Student: The target is a nuclear transport factor 2 family protein from the Terrabacteria group.

Target sequence: MDVVEQIRERTEAMWEVYNSHDADALAAFYEPSYWTTEEEEVRANMRPFRNFGISIRPEETSPPTEIAPGQWEIRQTGHFPLGSVKLVFIWQEFDGVWLLIHTDAE

Starting nanobody: EVQLVESGGGTVQPGGSLRLSCEVSGTDFSIRLVGWDRQAPGKQRELVATINSDGTALYADSVKGRFAISRDKDKNTVYLEMNNLKPEDTAVYYCDVGKSLYGFFGPDSSWGQGTQVTVSS

Predicted starting complex, target first:
Amino acid sequence: MDVVEQIRERTEAMWEVYNSHDADALAAFYEPSYWTTEEEEVRANMRPFRNFGISIRPEETSPPTEIAPGQWEIRQTGHFPLGSVKLVFIWQEFDGVWLLIHTDAE
Amino acid sequence: EVQLVESGGGTVQPGGSLRLSCEVSGTDFSIRLVGWDRQAPGKQRELVATINSDGTALYADSVKGRFAISRDKDKNTVYLEMNNLKPEDTAVYYCDVGKSLYGFFGPDSSWGQGTQVTVSS
């Protein structure tokens, strides 16, 4: 499976965990030191989805693209009942596992 | 700087009604997601209701059918009509405003002291 498809599958798996509203399980998708910086905000952002029982439905808006050696960016729009958000994810492979090294919501 | 001033709390008997108000300044109210949280003693803050710029609202299951959120664009104010109040609705109620255009991606917050709602016989 090529890297583009690997990134798409990994991003889809991440969203399945996000939409299960399990922030502890979501940590496995983050590079550990990055998770330490992002954990508080991730838990806060997940709270309304858990509280209202709603999910984000992602729509890819830019395909996985290598933006630096070994670092792959995918862009999506996340849709939910109250609106949508533009999302940027940067993945890097560590010991055969793709992990998030950067996330942004615009 | 965003400022939120909550009011309208009080003490009522079970089955009673209250109307909370939140005046919002320091931001473009017309494009913000706004809502209400509550926090009971010894419990975590929970989202109660939220409304987007188009008037679409979501409610926690515990308040559906009893609470109604609305907004008045001319007064930069969001309201929570609370009907058929129950003892479990007792809490400090906080207004919140989401970040940016889409609201859900920001910290839960209230600016100020909140407004106390007490439901007791």
């Amino acid at each position: 499976m090529d890297v583009v498809e690997q990134i798409r599958e990994r991003t889809e798996a991440m969203w399945e965990v996000y939409n299960s509203h399990d922030a502890d399980a979501l940590a496995a998708f983050y590079e550990p030191s990055y998770w330490t910086t992002e954990e508080e905000e991730v838990r806060a952002n997940m709270r309304p989805f858990r509280n209202f029982g709603i999910s984000i439905r992602p729509e890819e808006t830019s395909p996985p693209t290598e933006i630096a050696p070994g670092q792959w960016e995918i862009r999506q729009t996340g849709h939910f009942p109250l609106g949508s958000v533009k999302l940027v994810f940067i993945w890097q492979e560590f010991d055969g596992v793709w992990l998030l090294i950067h996330t942004d919501a615009e | 700087e965003v400022q939120l001033v909550e009011s309208g709390g009080g003490t009522v008997q079970p089955g009673g009604s209250l109307r909370l108000s939140c005046e919002v300044s320091g931001t473009d109210f017309s494009i913000r997601l706004v809502g209400w949280d509550r926090q009971a003693p010894g419990k975590q803050r929970e989202l109660v209701a939220t409304i987007n710029s188009d008037g679409t609202a979501l409610y926690a299951d515990s308040v559906k059918g009893r609470f109604a959120i609305s907004r008045d664009k001319d007064k930069n104010t969001v309201y929570l009509e609370m009907n058929n109040l129950k003892p479990e609705d007792t809490a400090v109620y906080y207004c919140d405003v989401g970040k940016s255009l889409y609201g859900f991606f920001g910290p839960d917050s209230s600016w100020g002291q909140g407004t106390q709602v007490t439901v007791s016989s």

All structures and binding outcomes here come from computation, and none is measured.

What does F to H at position 104 do, numbering straight along the nanobody chain?

Tutor: Predicted affinity stays about level, so the edit is dropped. In CDR3, F104 lies against the target's P48, F52 and L82, whereas histidine finds no lasting partner. The binder's Y102 picks up the target's F49, which may offset the loss.

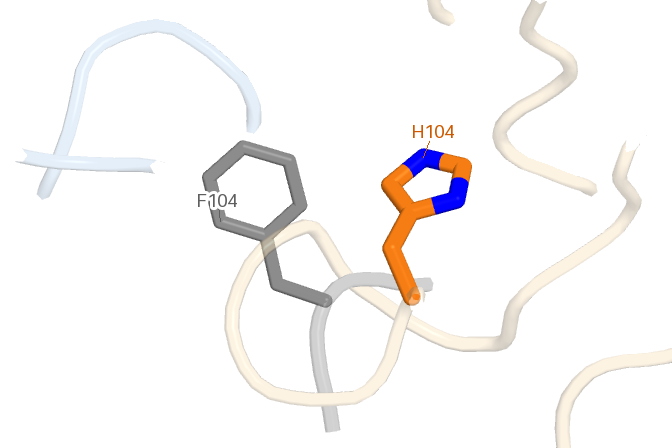
F to H at position 104, with no target residue near enough to draw; close-ups show old side chains in gray, new ones in orange and target residues in blue. Each close-up shows one of several predicted models, with close polar atoms joined by dashes; the text goes by what most predictions agree on, which may be fewer bonds.

Student: And T to M at position 50?

Tutor: That is expected to help, and it is kept. This CDR2 threonine meets the target's F52 and L82. Methionine holds both and also reaches P48, so a longer, flexible, nonpolar side chain probably suits this hydrophobic patch.

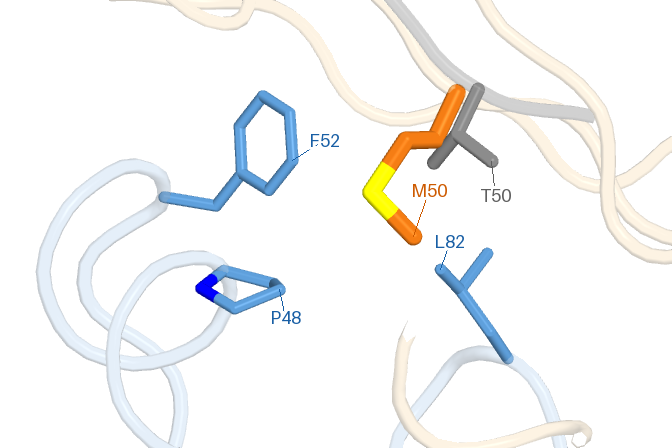
T to M at position 50, with the target's P48, F52 and L82.

Student: What about G to S at position 103?

Tutor: Predicted affinity hardly moves, and glycine stays. It only grazes the target's P48, and serine makes no persistent contact, so little is traded.

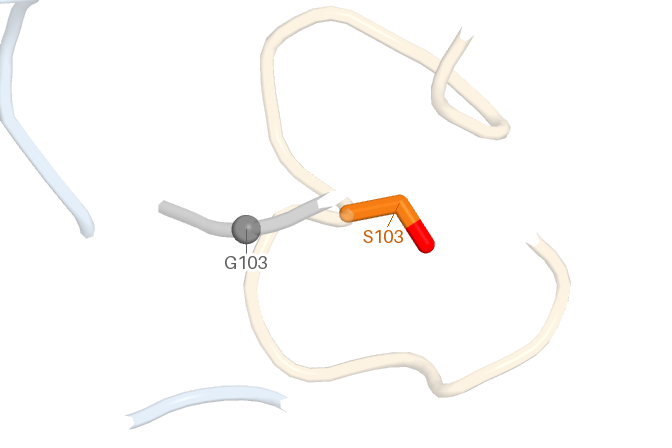
G to S at position 103, with no target residue near enough to draw.

Student: How does Y to T at position 102 fare?

Tutor: About as well as the best design so far in the prediction, so it is set aside. The CDR3 tyrosine touches the target's V85 and A105, while threonine keeps only V85. The binder's F104 gains the target's I56, perhaps compensating.

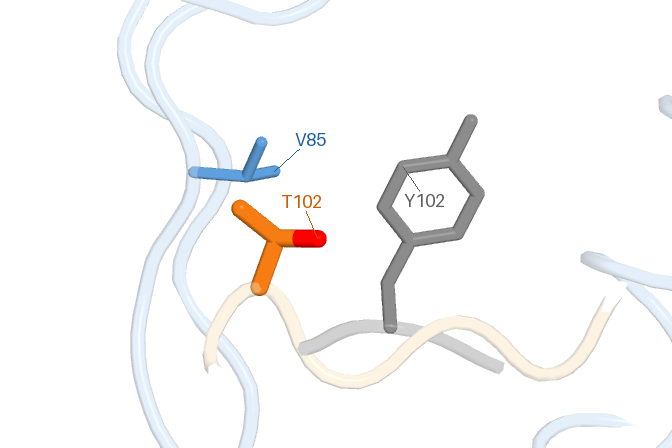
Y to T at position 102, with the target's V85.

Student: F to L at position 105?

Tutor: No real change in affinity is predicted, and phenylalanine remains. Its ring, in CDR3, rests on the target's P48, while leucine merely brushes A44. That ring contact seems dispensable.

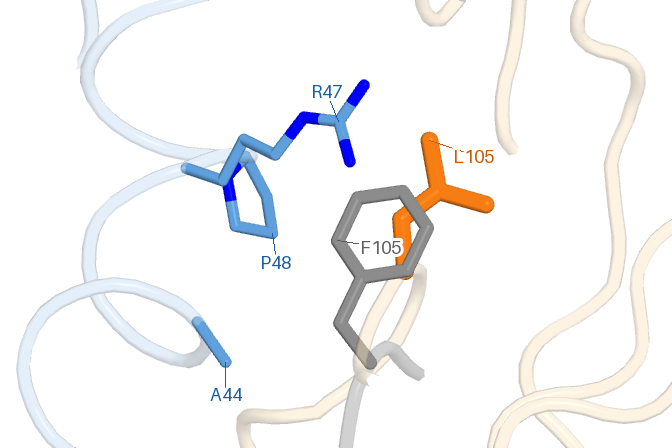
F to L at position 105, with the target's A44, R47 and P48.

Student: What if Y to F at position 59 comes with F to H at position 104?

Tutor: Predicted affinity rises, and both carry forward. Either ring at CDR2 position 59 just skims the target's F52. F104 has no stable contact in the best design so far, while H104 settles against the target's E41, a plausible partner for a polar ring. Histidine alone made no difference in the first step, but that was before M50, so neither edit can take the credit.

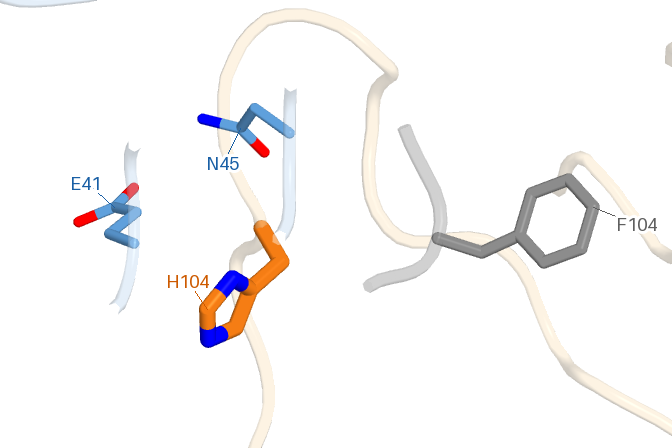
F to H at position 104, with the target's E41 and N45.

Student: What happens with T to S at position 56?

Tutor: It is expected to hurt, so threonine stays. This CDR2 residue leans on the target's L82, and serine, a methyl group shorter, scarcely reaches it. The lost packing may matter in this design.

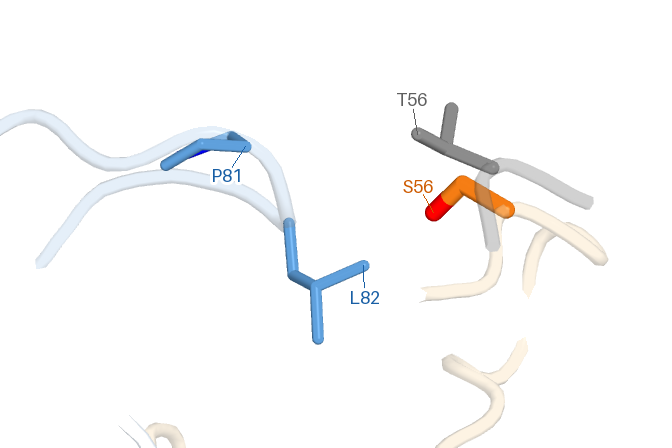
T to S at position 56, with the target's P81 and L82.

Student: And L to P at position 33 with F to I at position 59?

Tutor: Predicted affinity falls sharply, and both are discarded. L33 in CDR1 sits against the target's L82, a contact proline gives up. Position 59 still only skims the target's F52, and the binder's L58 loses the target's I54. Proline could also distort the backbone, but the two edits' effects cannot be separated.

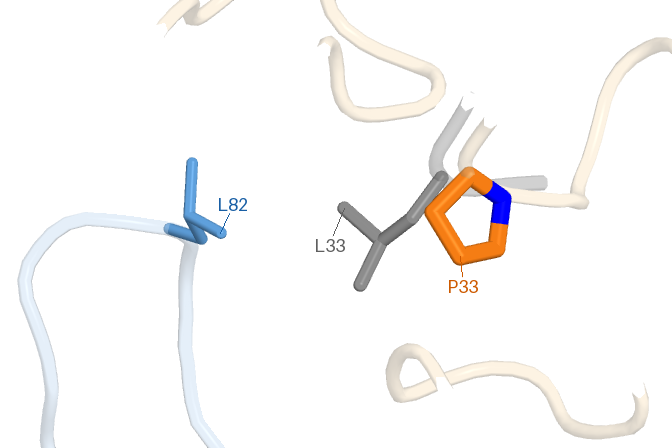
L to P at position 33, with the target's L82.

Student: What about Y to V at position 102?

Tutor: This is expected to hurt, so tyrosine is retained. Valine keeps the target's V85 and exchanges A105 for F49. Similarly sized threonine was tolerated in an earlier design, so size alone is no explanation, and the contacts leave the drop unclear.

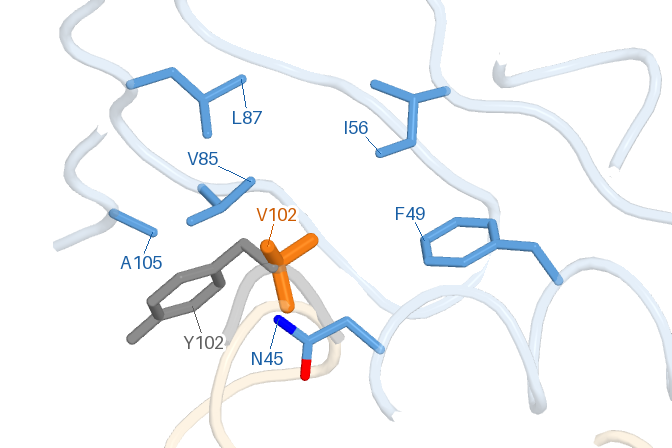
Y to V at position 102, with the target's N45, F49, I56, V85, L87 and A105.

Student: N to Y at position 52?

Tutor: Predicted affinity drops steeply, and the edit is rejected. The binder's N52, in CDR2, touches the target's L82 and hydrogen-bonds to its backbone. Tyrosine still touches L82 but bonds to the backbone of P81 instead, while the binder's L33 and M50 both lose L82. The bulky ring probably crowds its neighbors off that leucine.

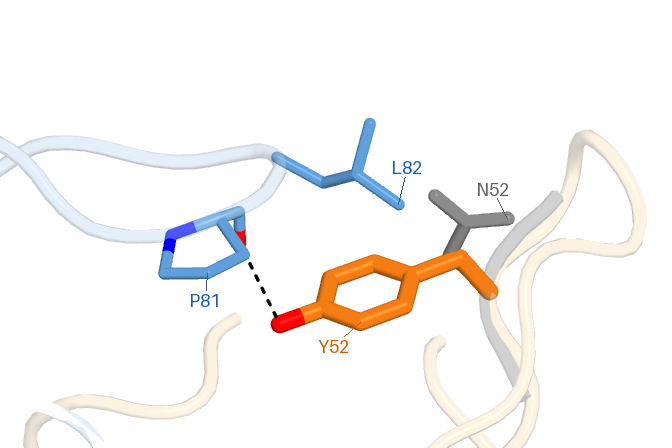
N to Y at position 52, with the target's P81 and L82.

Student: How about G to R at position 98?

Tutor: Predicted affinity rises, making this the best design so far. The glycine has no regular partner, and arginine only brushes the target's P48, but contacts shift around it. The binder's L101 gains the target's F52, and Y102 gains I56 and L87. Lost are the binder's D37 salt bridge to the target's R47, M50's contact with P48, and N52's bond to the L82 backbone. I infer that arginine reseats CDR3, and the added hydrophobic packing outweighs those losses.

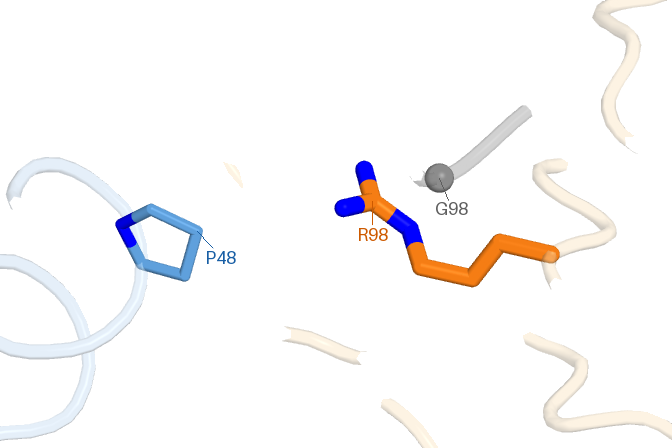
G to R at position 98, with the target's P48.

Student: What do L to V at position 58 and G to A at position 103 do?

Tutor: Together they are expected to hurt, and neither is kept. Valine in CDR2 touches the target's F52, P81 and L82, just as leucine does. G103 now makes a backbone hydrogen bond to the target's N45, which becomes simple packing with alanine, and the binder's Y102 loses the target's F80. A disturbed CDR3 is plausible, though the valine may contribute too.

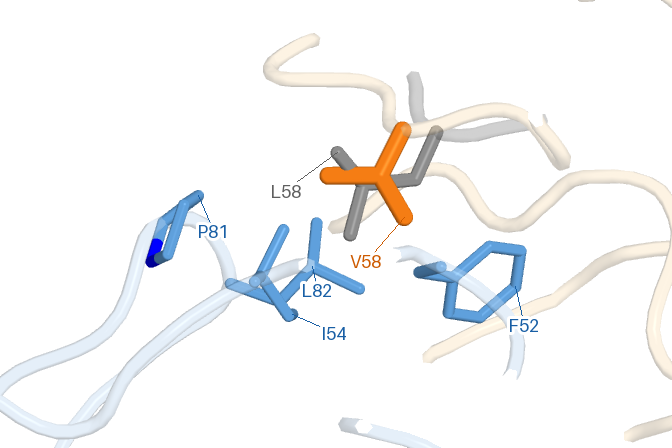
L to V at position 58, with the target's F52, I54, P81 and L82.

Student: And L to Y at position 58?

Tutor: Predicted affinity falls a long way, so leucine stays. Tyrosine keeps the target's F52, P81 and L82 and even adds I54, so the contacts don't explain the fall. Perhaps its rigid ring or hydroxyl fits this nonpolar spot poorly.

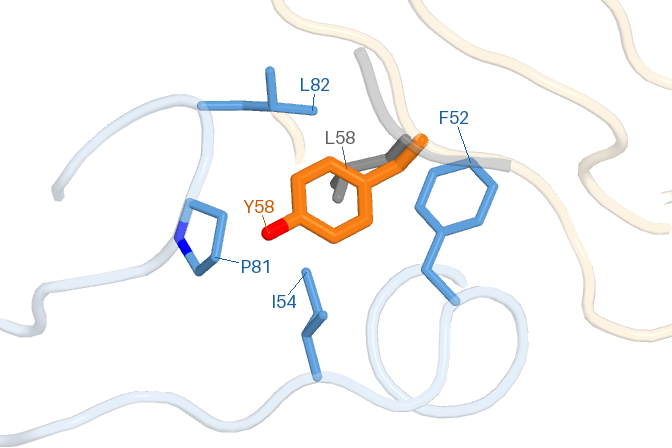
L to Y at position 58, with the target's F52, I54, P81 and L82.

Student: What about T to S at position 56 with F to D at position 105?

Tutor: The pair is expected to help, and both are adopted. Serine again loosens the contact with the target's L82, and the binder's N52 stops packing there. Neither residue at position 105 holds a target contact, so the interface offers no clear reason. Serine alone was unfavorable earlier, which hints at the aspartate, but the design has changed since and D105 is never tried alone.

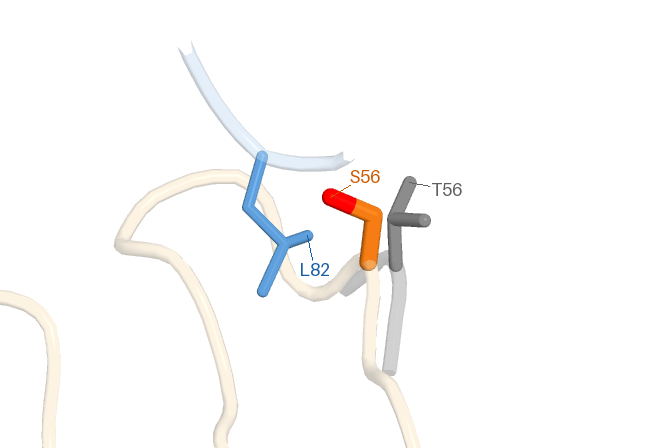
T to S at position 56, with the target's L82.

Student: L to F at position 101 with G to L at position 103?

Tutor: These are expected to hurt badly, and both are dropped. L101 in CDR3 nestles among the target's P48, F52, F80 and L82, and phenylalanine adds F49 and I54. However, leucine at 103 loses the backbone bond to the target's N45. The binder's L33 leaves L82, its L47 loses a backbone bond to N51, and its R98 comes near the target's R47, which is also positive. The added bulk may push the binder out of place, though either edit could be responsible.

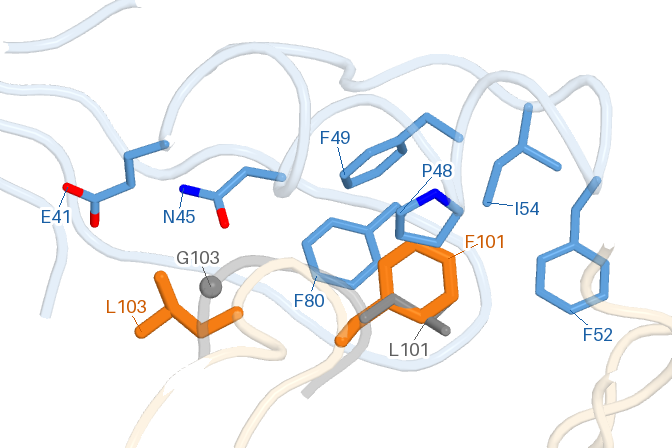
L to F at position 101 and G to L at position 103, with the target's E41, N45, P48, F49, F52, I54 and F80.

Student: And M to K at position 50?

Tutor: Predicted affinity falls, so methionine stays. It touches the target's F52 and L82, while lysine keeps only F52. The binder's N52 regains its bond to the L82 backbone and H104 makes a backbone bond to the target's N45, but these apparently cannot repay placing a charge in a hydrophobic patch.

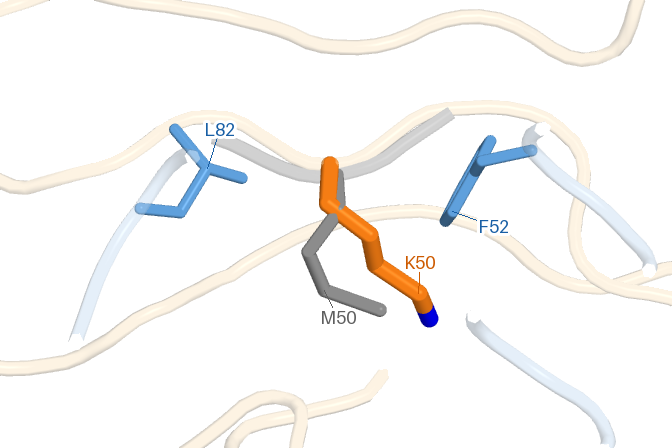
M to K at position 50, with the target's F52 and L82.

Student: Which design is best overall?

Tutor: The one carrying M50, S56, F59, R98, H104 and D105. Its predicted affinity is far above the start's, and its modelled interface is confident.

Final sequence: EVQLVESGGGTVQPGGSLRLSCEVSGTDFSIRLVGWDRQAPGKQRELVAMINSDGSALFADSVKGRFAISRDKDKNTVYLEMNNLKPEDTAVYYCDVRKSLYGHDGPDSSWGQGTQVTVSS

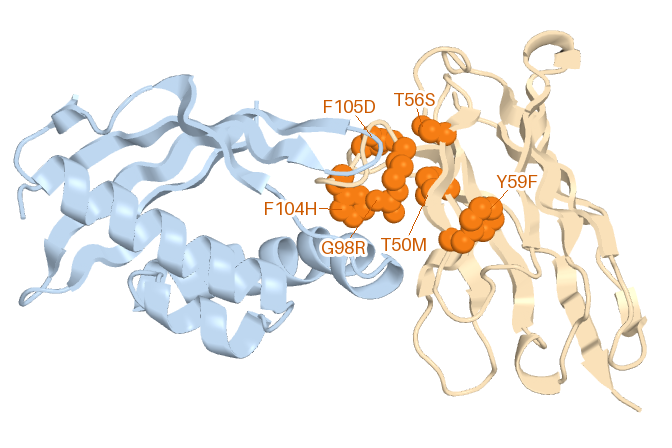
The final complex, with the target in pale blue, the binder in pale orange and side chains that differ from the start as orange spheres.

Student: What does this target want from a binder?

Tutor: The predictions favor nonpolar cover over the target's helical P48 and F52 and its loop residue L82. The binder's L33, M50, L58 and L101 surround L82, and all but L33 also meet F52. The framework's L47 covers P48 and F52 and makes a backbone bond to N51. Flexible nonpolar side chains such as leucine and methionine seem to suit these positions.

In CDR3, the predictions favor tyrosine at 102, spread across the target's N45, F49, I56, F80, V85, L87 and A105. They also favor glycine at 103 for its backbone bond to N45, and arginine at 98, probably for positioning the loop.

They argue against tyrosine at binder positions 52 or 58, lysine at 50 and valine at 102. Proline at 33 and added bulk at 101 or 103 are also suspect, though those predicted losses come only from paired edits. Touching more of the target does not by itself raise predicted affinity.